Student: The target is large ribosomal subunit protein uL18.

Target sequence: MITKTSKNAARLKRHARVRAKLSGTAERPRLNVFRSNKHIYAQIIDDVNGVTLASASTLDKDLNVESTGDTSAATKVGELVAKRAAEKGISDVVFDRGGYLYHGRVKALADAAREAGLKF

Starting minibinder: GLSLREQFEEVLSGLEEYGWIIERLEVSKKRVIIEMEMPDGYRTTLIFPRKYSEMLLQHLRDALEDAKEQ

Predicted structure:
């Protein structure tokens, strides 16, 4: 079992070289991406208030896709999250690619969200 | 069975074996918040309404499966 001390030491070492992280607000929330080989998830987050304002995922029953791990499914996730954001009056976001390279499914999601009306 | 918090602790502990750092885990009646650093040093925060906690668990378990396949 990893001890508390070893986790703290790793955090302290990385803390000394802390990378900036993106932050969203209610006025310009963060469009975040999280993915695995099988699935991709998008959420629109107000980091100041600690709430998710809209989300969509390949695990979402509303998505109605036959395959979850491809660019077609990622496109539909981007479309759906943008639609749900618009229903909440959100159009302006800061995009957080979630540490992934900007290609493939991540790019397909972002392109679809932008085409569906999100500005970033 | 494991409580919801224990299920998150289990999967997140697994990810830490593969270089992830979990900076914060909050499991409440309203939401789940995870502040994390991925193995390449990218820092991010996931926030899920409580009703989607099982979906978040599945996403994290899938990420752990990917890490094991490296």
């Amino acid at each position: 079992m990893i001890t508390k001390t070893s986790k703290n030491a790793a955090r302290l070492k990385r803390h000394a070289r802390v990378r900036a992280k993106l932050s969203g607000t209610a006025e310009r929330p963060r469009l975040n991406v999280f993915r695995s080989n099988k699935h991709i998830y998008a959420q629109i987050i107000d980091d100041v208030n600690g709430v998710t304002l809209a989300s969509a995922s390949t695990l979402d029953k509303d998505l109605n896709v036959e395959s979850t791990g491809d660019t077609s499914a990622a496109t539909k996730v981007g479309e759906l999250v943008a639609k749900r954001a618009a229903e909440k009056g959100i159009s302006d976001v800061v995009f957080d690619r979630g540490g992934y390279l900007y290609h493939g499914r991540v790019k397909a999601l972002a392109d679809a969200a932008r085409e569906a009306g999100l500005k970033f | 069975g494991l409580s919801l918090r224990e299920q998150f602790e289990e999967v997140l502990s697994g990810l830490e074996e593969y270089g992830w750092i979990i900076e914060r885990l909050e499991v409440s009646k309203k939401r789940v918040i995870i502040e994390m650093e991925m193995p390449d040093g990218y820092r991010t925060t996931l926030i899920f309404p409580r009703k989607y906690s099982e979906m978040l668990l599945q996403h994290l378990r899938d990420a752990l499966e990917d890490a094991k396949e490296q």

Tutor: All structures and binding effects here are computed, not measured.

Student: The first trial is p.Gly19Trp + p.Gly41Glu. Binder Gly19 makes a backbone hydrogen bond to target Arg14, and Gly41 grazes target Arg19. What happens?

Tutor: The pair is predicted to destabilize the complex greatly. Glu41 gains a backbone bond to target Arg19, but Trp19 loses the Arg14 bond and only brushes the target. Either site may need glycine's flexibility. The start remains the reference, our best design so far.

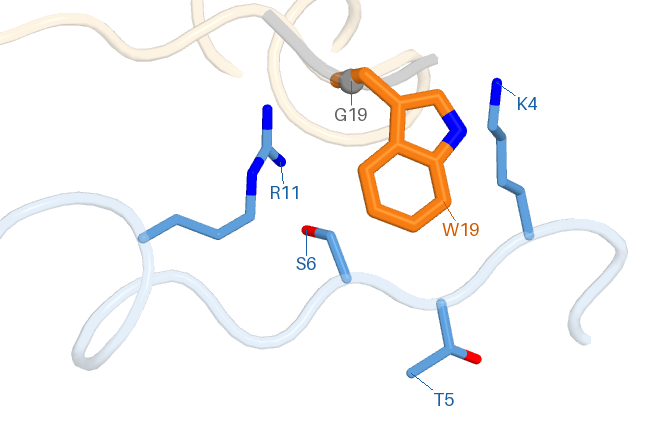
p.Gly19Trp, old side chain gray and new orange, with target Lys4, Thr5, Ser6 and Arg11 in blue. These views use one predicted model apiece and draw its polar contacts as dashes; the discussion ignores those that don't recur across predictions.

Student: What about p.Ile33Val, at a strand position that skims target Gly50?

Tutor: Predicted binding is essentially unchanged. Val33 has no lasting target contact, suggesting that the original one matters little. The reference stays.

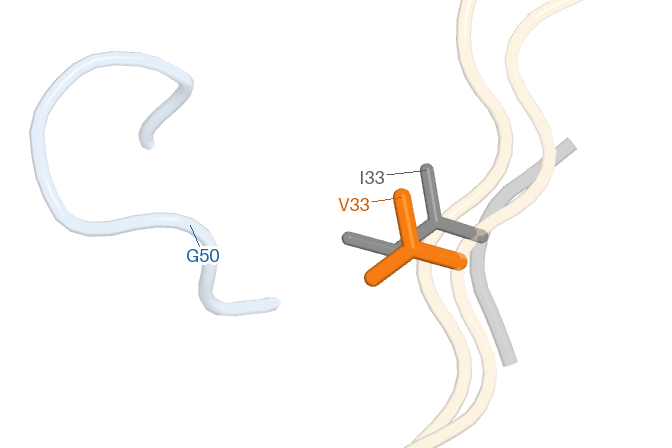
p.Ile33Val near target Gly50.

Student: And p.Thr44Tyr? This third-strand threonine hydrogen-bonds to target Arg30 and Asn32.

Tutor: It is predicted to impair binding and is dropped. The ring lies against target Asn32, Phe34 and Gly98, which apparently fails to repay the two lost bonds.

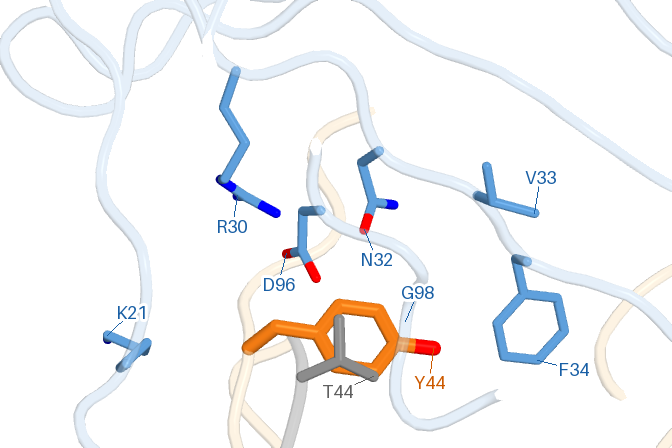
p.Thr44Tyr among target Arg30, Asn32, Phe34 and Gly98.

Student: Next is p.Asp40His + p.Ile47Leu. Asp40 brushes target Arg19 and Gly99; Ile47 makes backbone bonds to target Gln43 and Thr52 and rests against Ile45, Gly50 and Val51.

Tutor: Predicted stability hardly moves, so neither is kept. His40 has no steady partner, while Leu47 preserves those contacts, probably because backbone bonding tolerates a similar hydrophobic side chain.

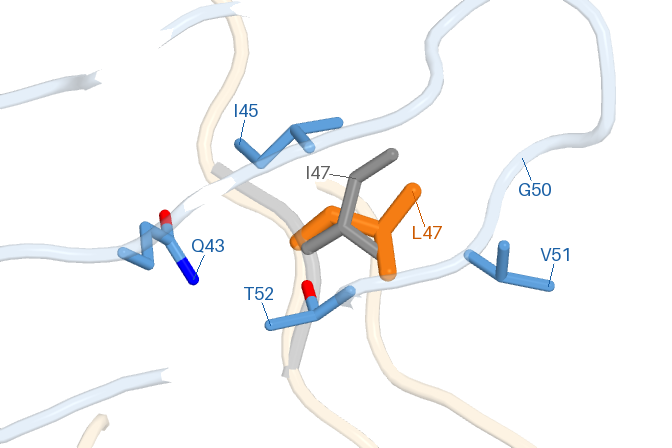
p.Ile47Leu with target Gln43, Ile45, Gly50, Val51 and Thr52.

Student: How does p.Ile21Val + p.Leu56Ile fare? Ile21 leans on target Arg11 and Arg14; Leu56 has no regular target contact.

Tutor: It is predicted to bind much like the reference, which stands. Val21 scarcely reaches target Arg14, while Ile56 meets target Tyr41 and binder Phe48 leaves it. Gains and losses may cancel.

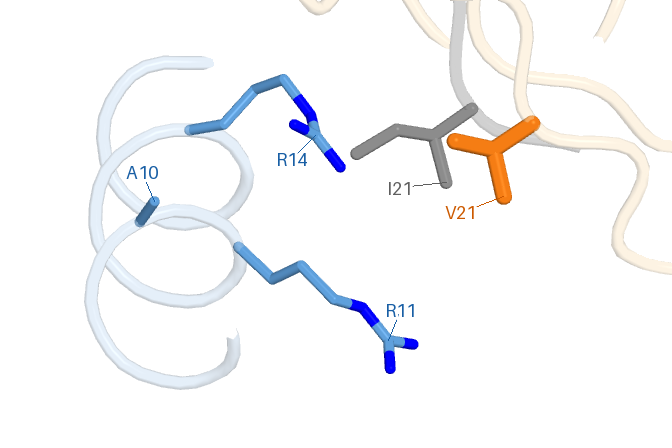
p.Ile21Val beside target Ala10, Arg11 and Arg14.

Student: What of p.His59Tyr? This second-helix histidine touches target Phe34, His39, Ile40, Tyr41 and Leu59, and hydrogen-bonds to Ser57.

Tutor: The variant is predicted to bind far more weakly and is discarded. Tyrosine keeps target Phe34 and Tyr41, reaches Arg35 and bonds to Tyr100, but abandons the other partners. The larger ring probably cannot fit histidine's niche.

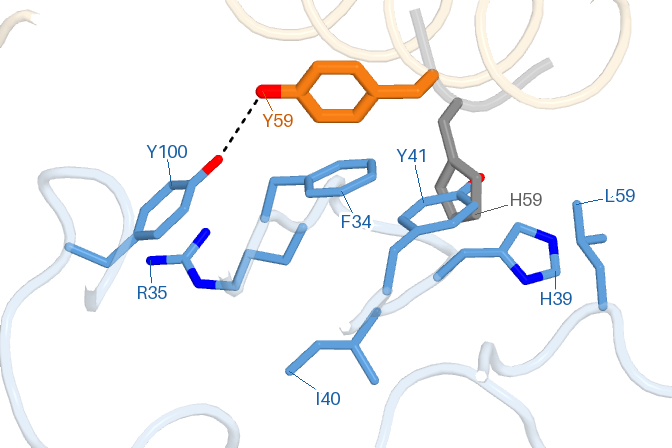
p.His59Tyr amid target Phe34, Arg35, His39, Tyr41 and Tyr100.

Student: Then comes p.Met38Lys + p.Tyr52Gln. Met38 lies against target Phe34 and Gly98; Tyr52 grazes target Ser55.

Tutor: Together they are predicted to improve binding, and this becomes the reference. Lys38 hydrogen-bonds to target Tyr100 and the Gly98 backbone, while Gln52 still only grazes target Ser55. Lysine's long reach and donor tip may explain the gain, though neither edit is tested alone.

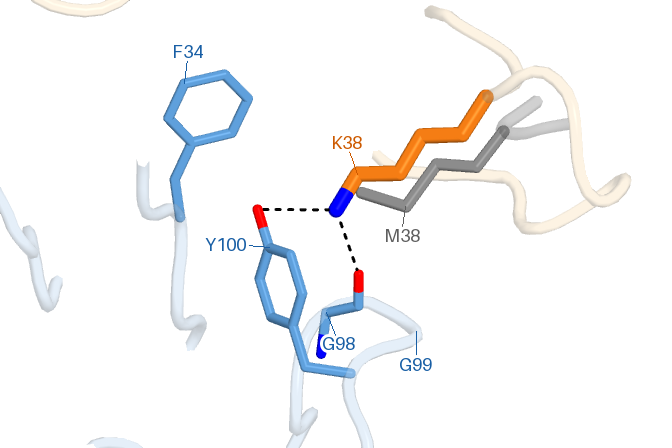
p.Met38Lys with target Phe34, Gly98, Gly99 and Tyr100.

Student: And p.Asp62Thr + p.Asp66Tyr? Asp62 skims target Ser36, Lys38 and His39. Asp66 touches target Ser36 and bonds to Asn37's side chain and backbone.

Tutor: These are predicted to impair binding severely, so both aspartates stay. Thr62 settles against target Ser36 and Lys38, but Tyr66 touches target Asn37 without bonding, and binder His59 loses its bond to target Ser57. Those missing bonds are a plausible cause.

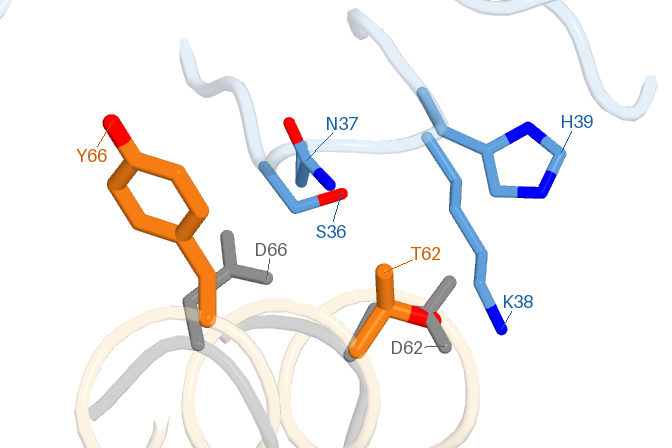
p.Asp62Thr + p.Asp66Tyr facing target Ser36, Asn37, Lys38 and His39.

Student: What does p.Asp40Asn + p.Gln52Lys do? These loop residues lightly touch target Gly99 and Ser55, respectively.

Tutor: The combination is predicted to stabilize the complex, and both join the reference. Asn40 bonds to the backbone of target Gly99, perhaps because an amide can donate hydrogen bonds. Lys52 bonds to target Ser55, despite the like charge of target Arg84 nearby. Either could contribute.

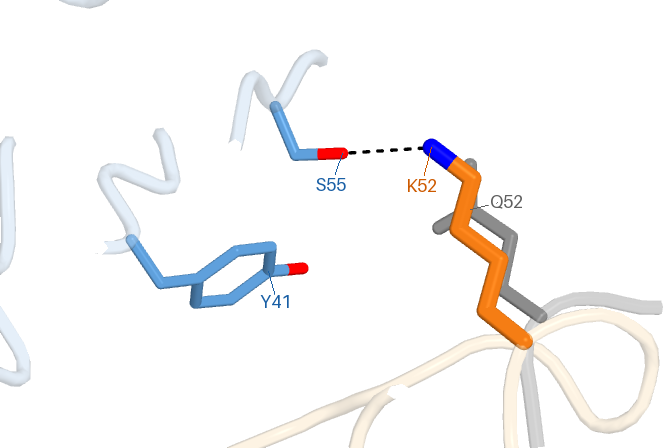
p.Gln52Lys near target Tyr41 and Ser55.

Student: Consider p.Ala63Tyr + p.Glu69His. Ala63 sits against target Phe34, and Glu69 just reaches target Asn37.

Tutor: This design is predicted to bind much more weakly and is set aside. Tyr63 keeps target Phe34 and bonds to Tyr100, but His69 lacks a steady partner and binder Thr44 loses its bond to target Asn32. Bulk at position 63 may disturb the fit.

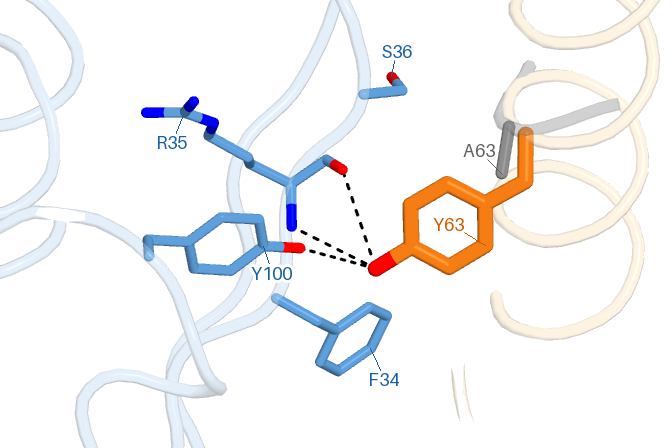
p.Ala63Tyr beside target Phe34, Arg35, Ser36 and Tyr100.

Student: How about p.Ile21Pro + p.Asp62Glu? Ile21 now rests on target Arg14; Asp62 still skims target Ser36, Lys38 and His39.

Tutor: They are predicted to destabilize the complex sharply, and neither is retained. Contacts do not explain it: Pro21 keeps target Arg14, and Glu62 bonds to target Ser36. Proline, lacking a backbone NH, may distort the binder's first strand.

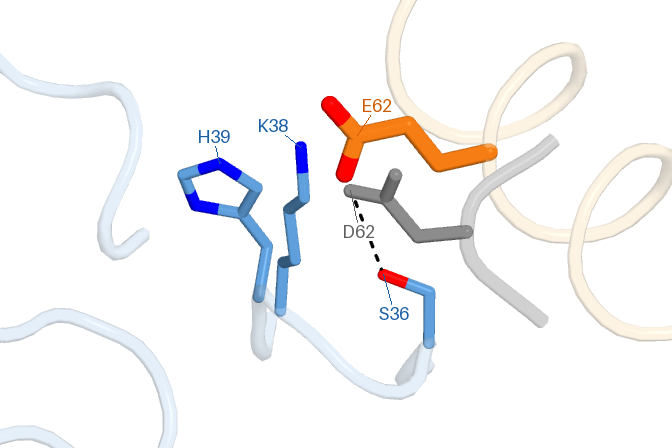
p.Asp62Glu with target Ser36, Lys38 and His39.

Student: And p.Leu60Ile, where the helical leucine currently just brushes target Phe34?

Tutor: No appreciable change in binding is predicted, so leucine stays. Isoleucine sits more closely against that ring, but the two hydrophobic shapes seem interchangeable.

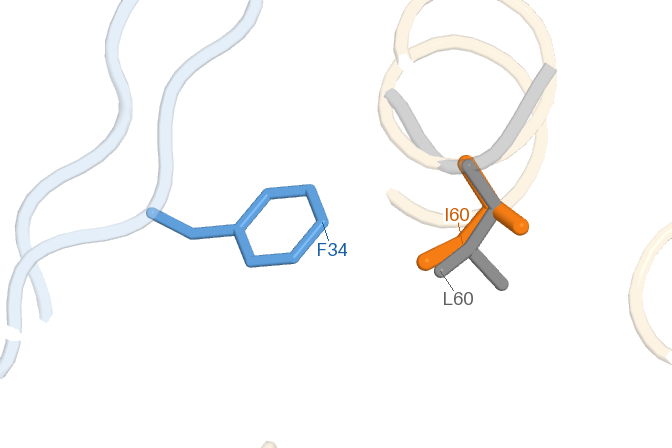
p.Leu60Ile next to target Phe34.

Student: What if p.Ile21Phe replaces the isoleucine resting on target Arg14?

Tutor: Predicted binding holds level, and the reference stands. Phe21 lies against target Arg11 and His15 instead, apparently an even trade.

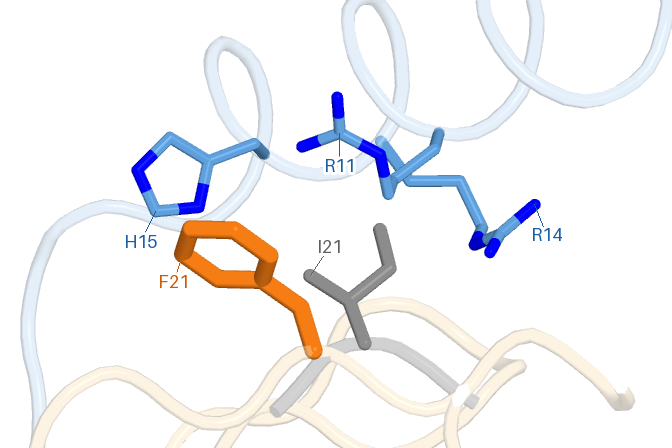
p.Ile21Phe with target Arg11, Arg14 and His15.

Student: Next, p.Glu23Asn + p.Asp62Glu. Glu23 touches target His15, and Asp62 has the same light contacts as before.

Tutor: The predicted effect is neutral; neither is adopted. Asn23 loses its contact, Glu62 meets target His39, and binder Thr45 loses its bond to target Lys21. Glu62 looks tolerable here, which points toward proline in the earlier pairing.

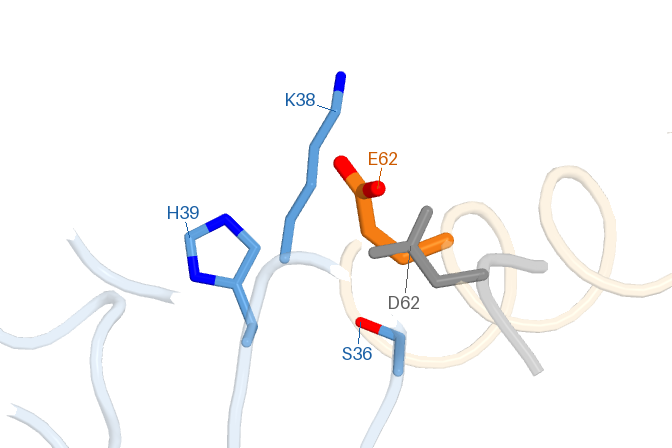
p.Asp62Glu alongside target Ser36, Lys38 and His39.

Student: What about p.Arg43Asp? This strand arginine sits near target Lys21, also positive.

Tutor: The complex is predicted to be about as stable, so arginine remains. The like-charge pairing disappears and Asp43 bonds to target His15, but binder Thr44 loses its bond to target Asn32, possibly offsetting that.

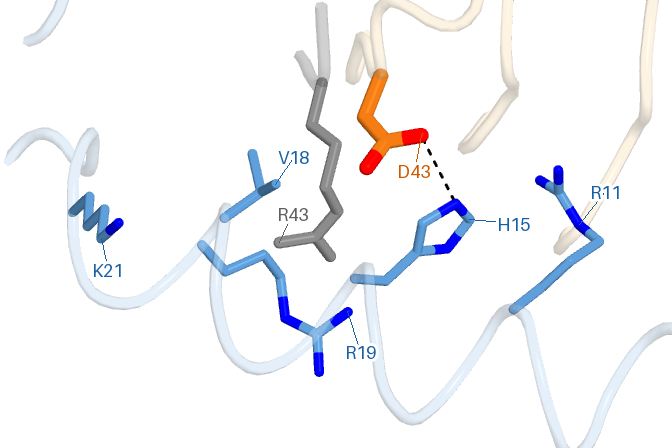
p.Arg43Asp near target His15, Arg19 and Lys21.

Student: And p.Phe48Val, where the third strand meets target Tyr41?

Tutor: It is predicted to bind more tightly and becomes the reference. Val48 still touches target Tyr41. Binder Met55, His59 and Leu60 gain contacts with target Tyr41, Ile40 and Phe34, respectively, although binder Lys52 loses its bond to target Ser55. A smaller, strand-favoring residue may let the helix settle closer.

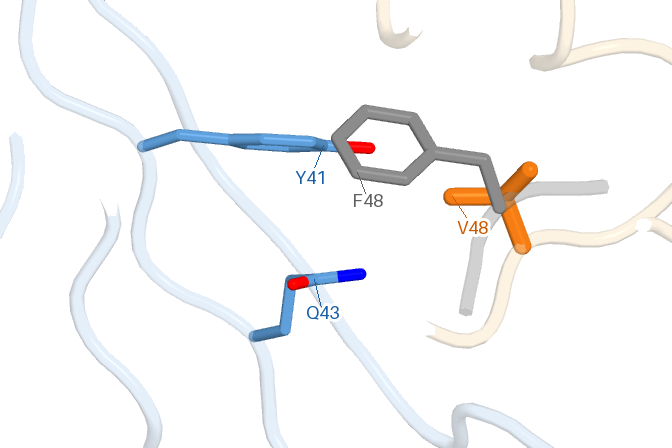
p.Phe48Val beside target Tyr41 and Gln43.

Student: What follows from p.Glu16Thr, at a first-helix site with no persistent target contact?

Tutor: Predicted binding stays about the same, probably because threonine makes no lasting contact either. It is not kept.

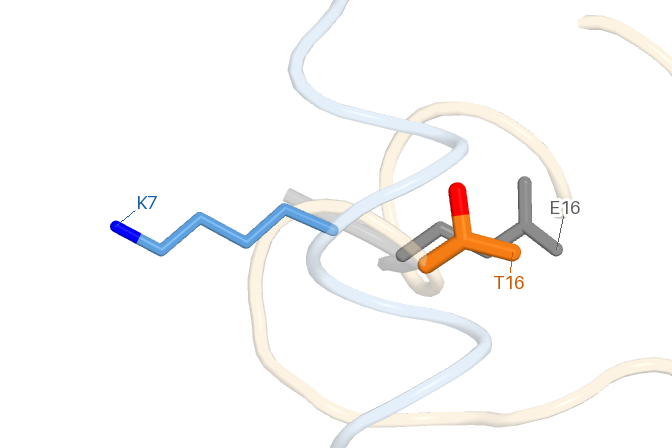
p.Glu16Thr with target Lys7.

Student: Which design is best overall?

Tutor: The one carrying p.Met38Lys + p.Asp40Asn + p.Phe48Val + p.Tyr52Lys, predicted to bind far more tightly than the start, with a confidently modelled interface.

Its sequence: GLSLREQFEEVLSGLEEYGWIIERLEVSKKRVIIEMEKPNGYRTTLIVPRKKSEMLLQHLRDALEDAKEQ

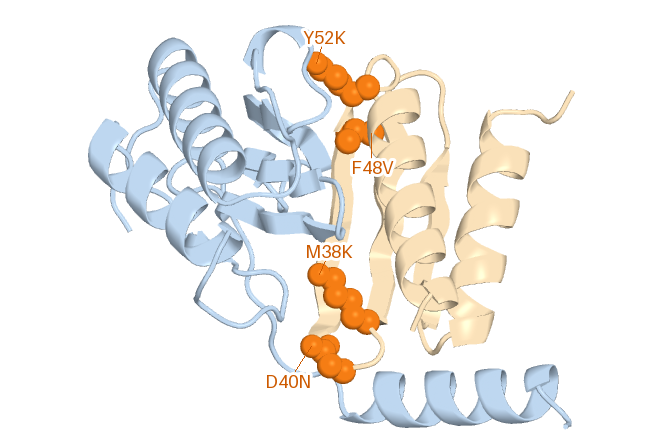
The whole complex, target pale blue and binder pale orange, with side chains differing from the start as orange spheres.

Student: What does this target want from a binder?

Tutor: The predictions favor a third strand anchored by hydrogen bonds: binder Tyr42 to target Asp96, the small polar Thr44 to target Arg30 and Asn32, and the backbone of an aliphatic residue 47 to target Gln43 and Thr52. Target Phe34 and Tyr41 suit hydrophobic partners of modest size, including binder Leu46, Val48, Met55, Leu60 and Ala63. The binder's helix also supplies a snug His59 and a hydrogen-bond acceptor, Asp66.

They further favor polar Lys38 and Asn40 facing the target's Gly98 to Tyr100 loop, though each arrives with an edit at binder position 52. They argue against tyrosine at binder positions 44 and 59. On the less certain evidence of paired edits, they also disfavor tyrosine at 63 or 66, proline at 21, and replacing both Gly19 and Gly41 with larger residues.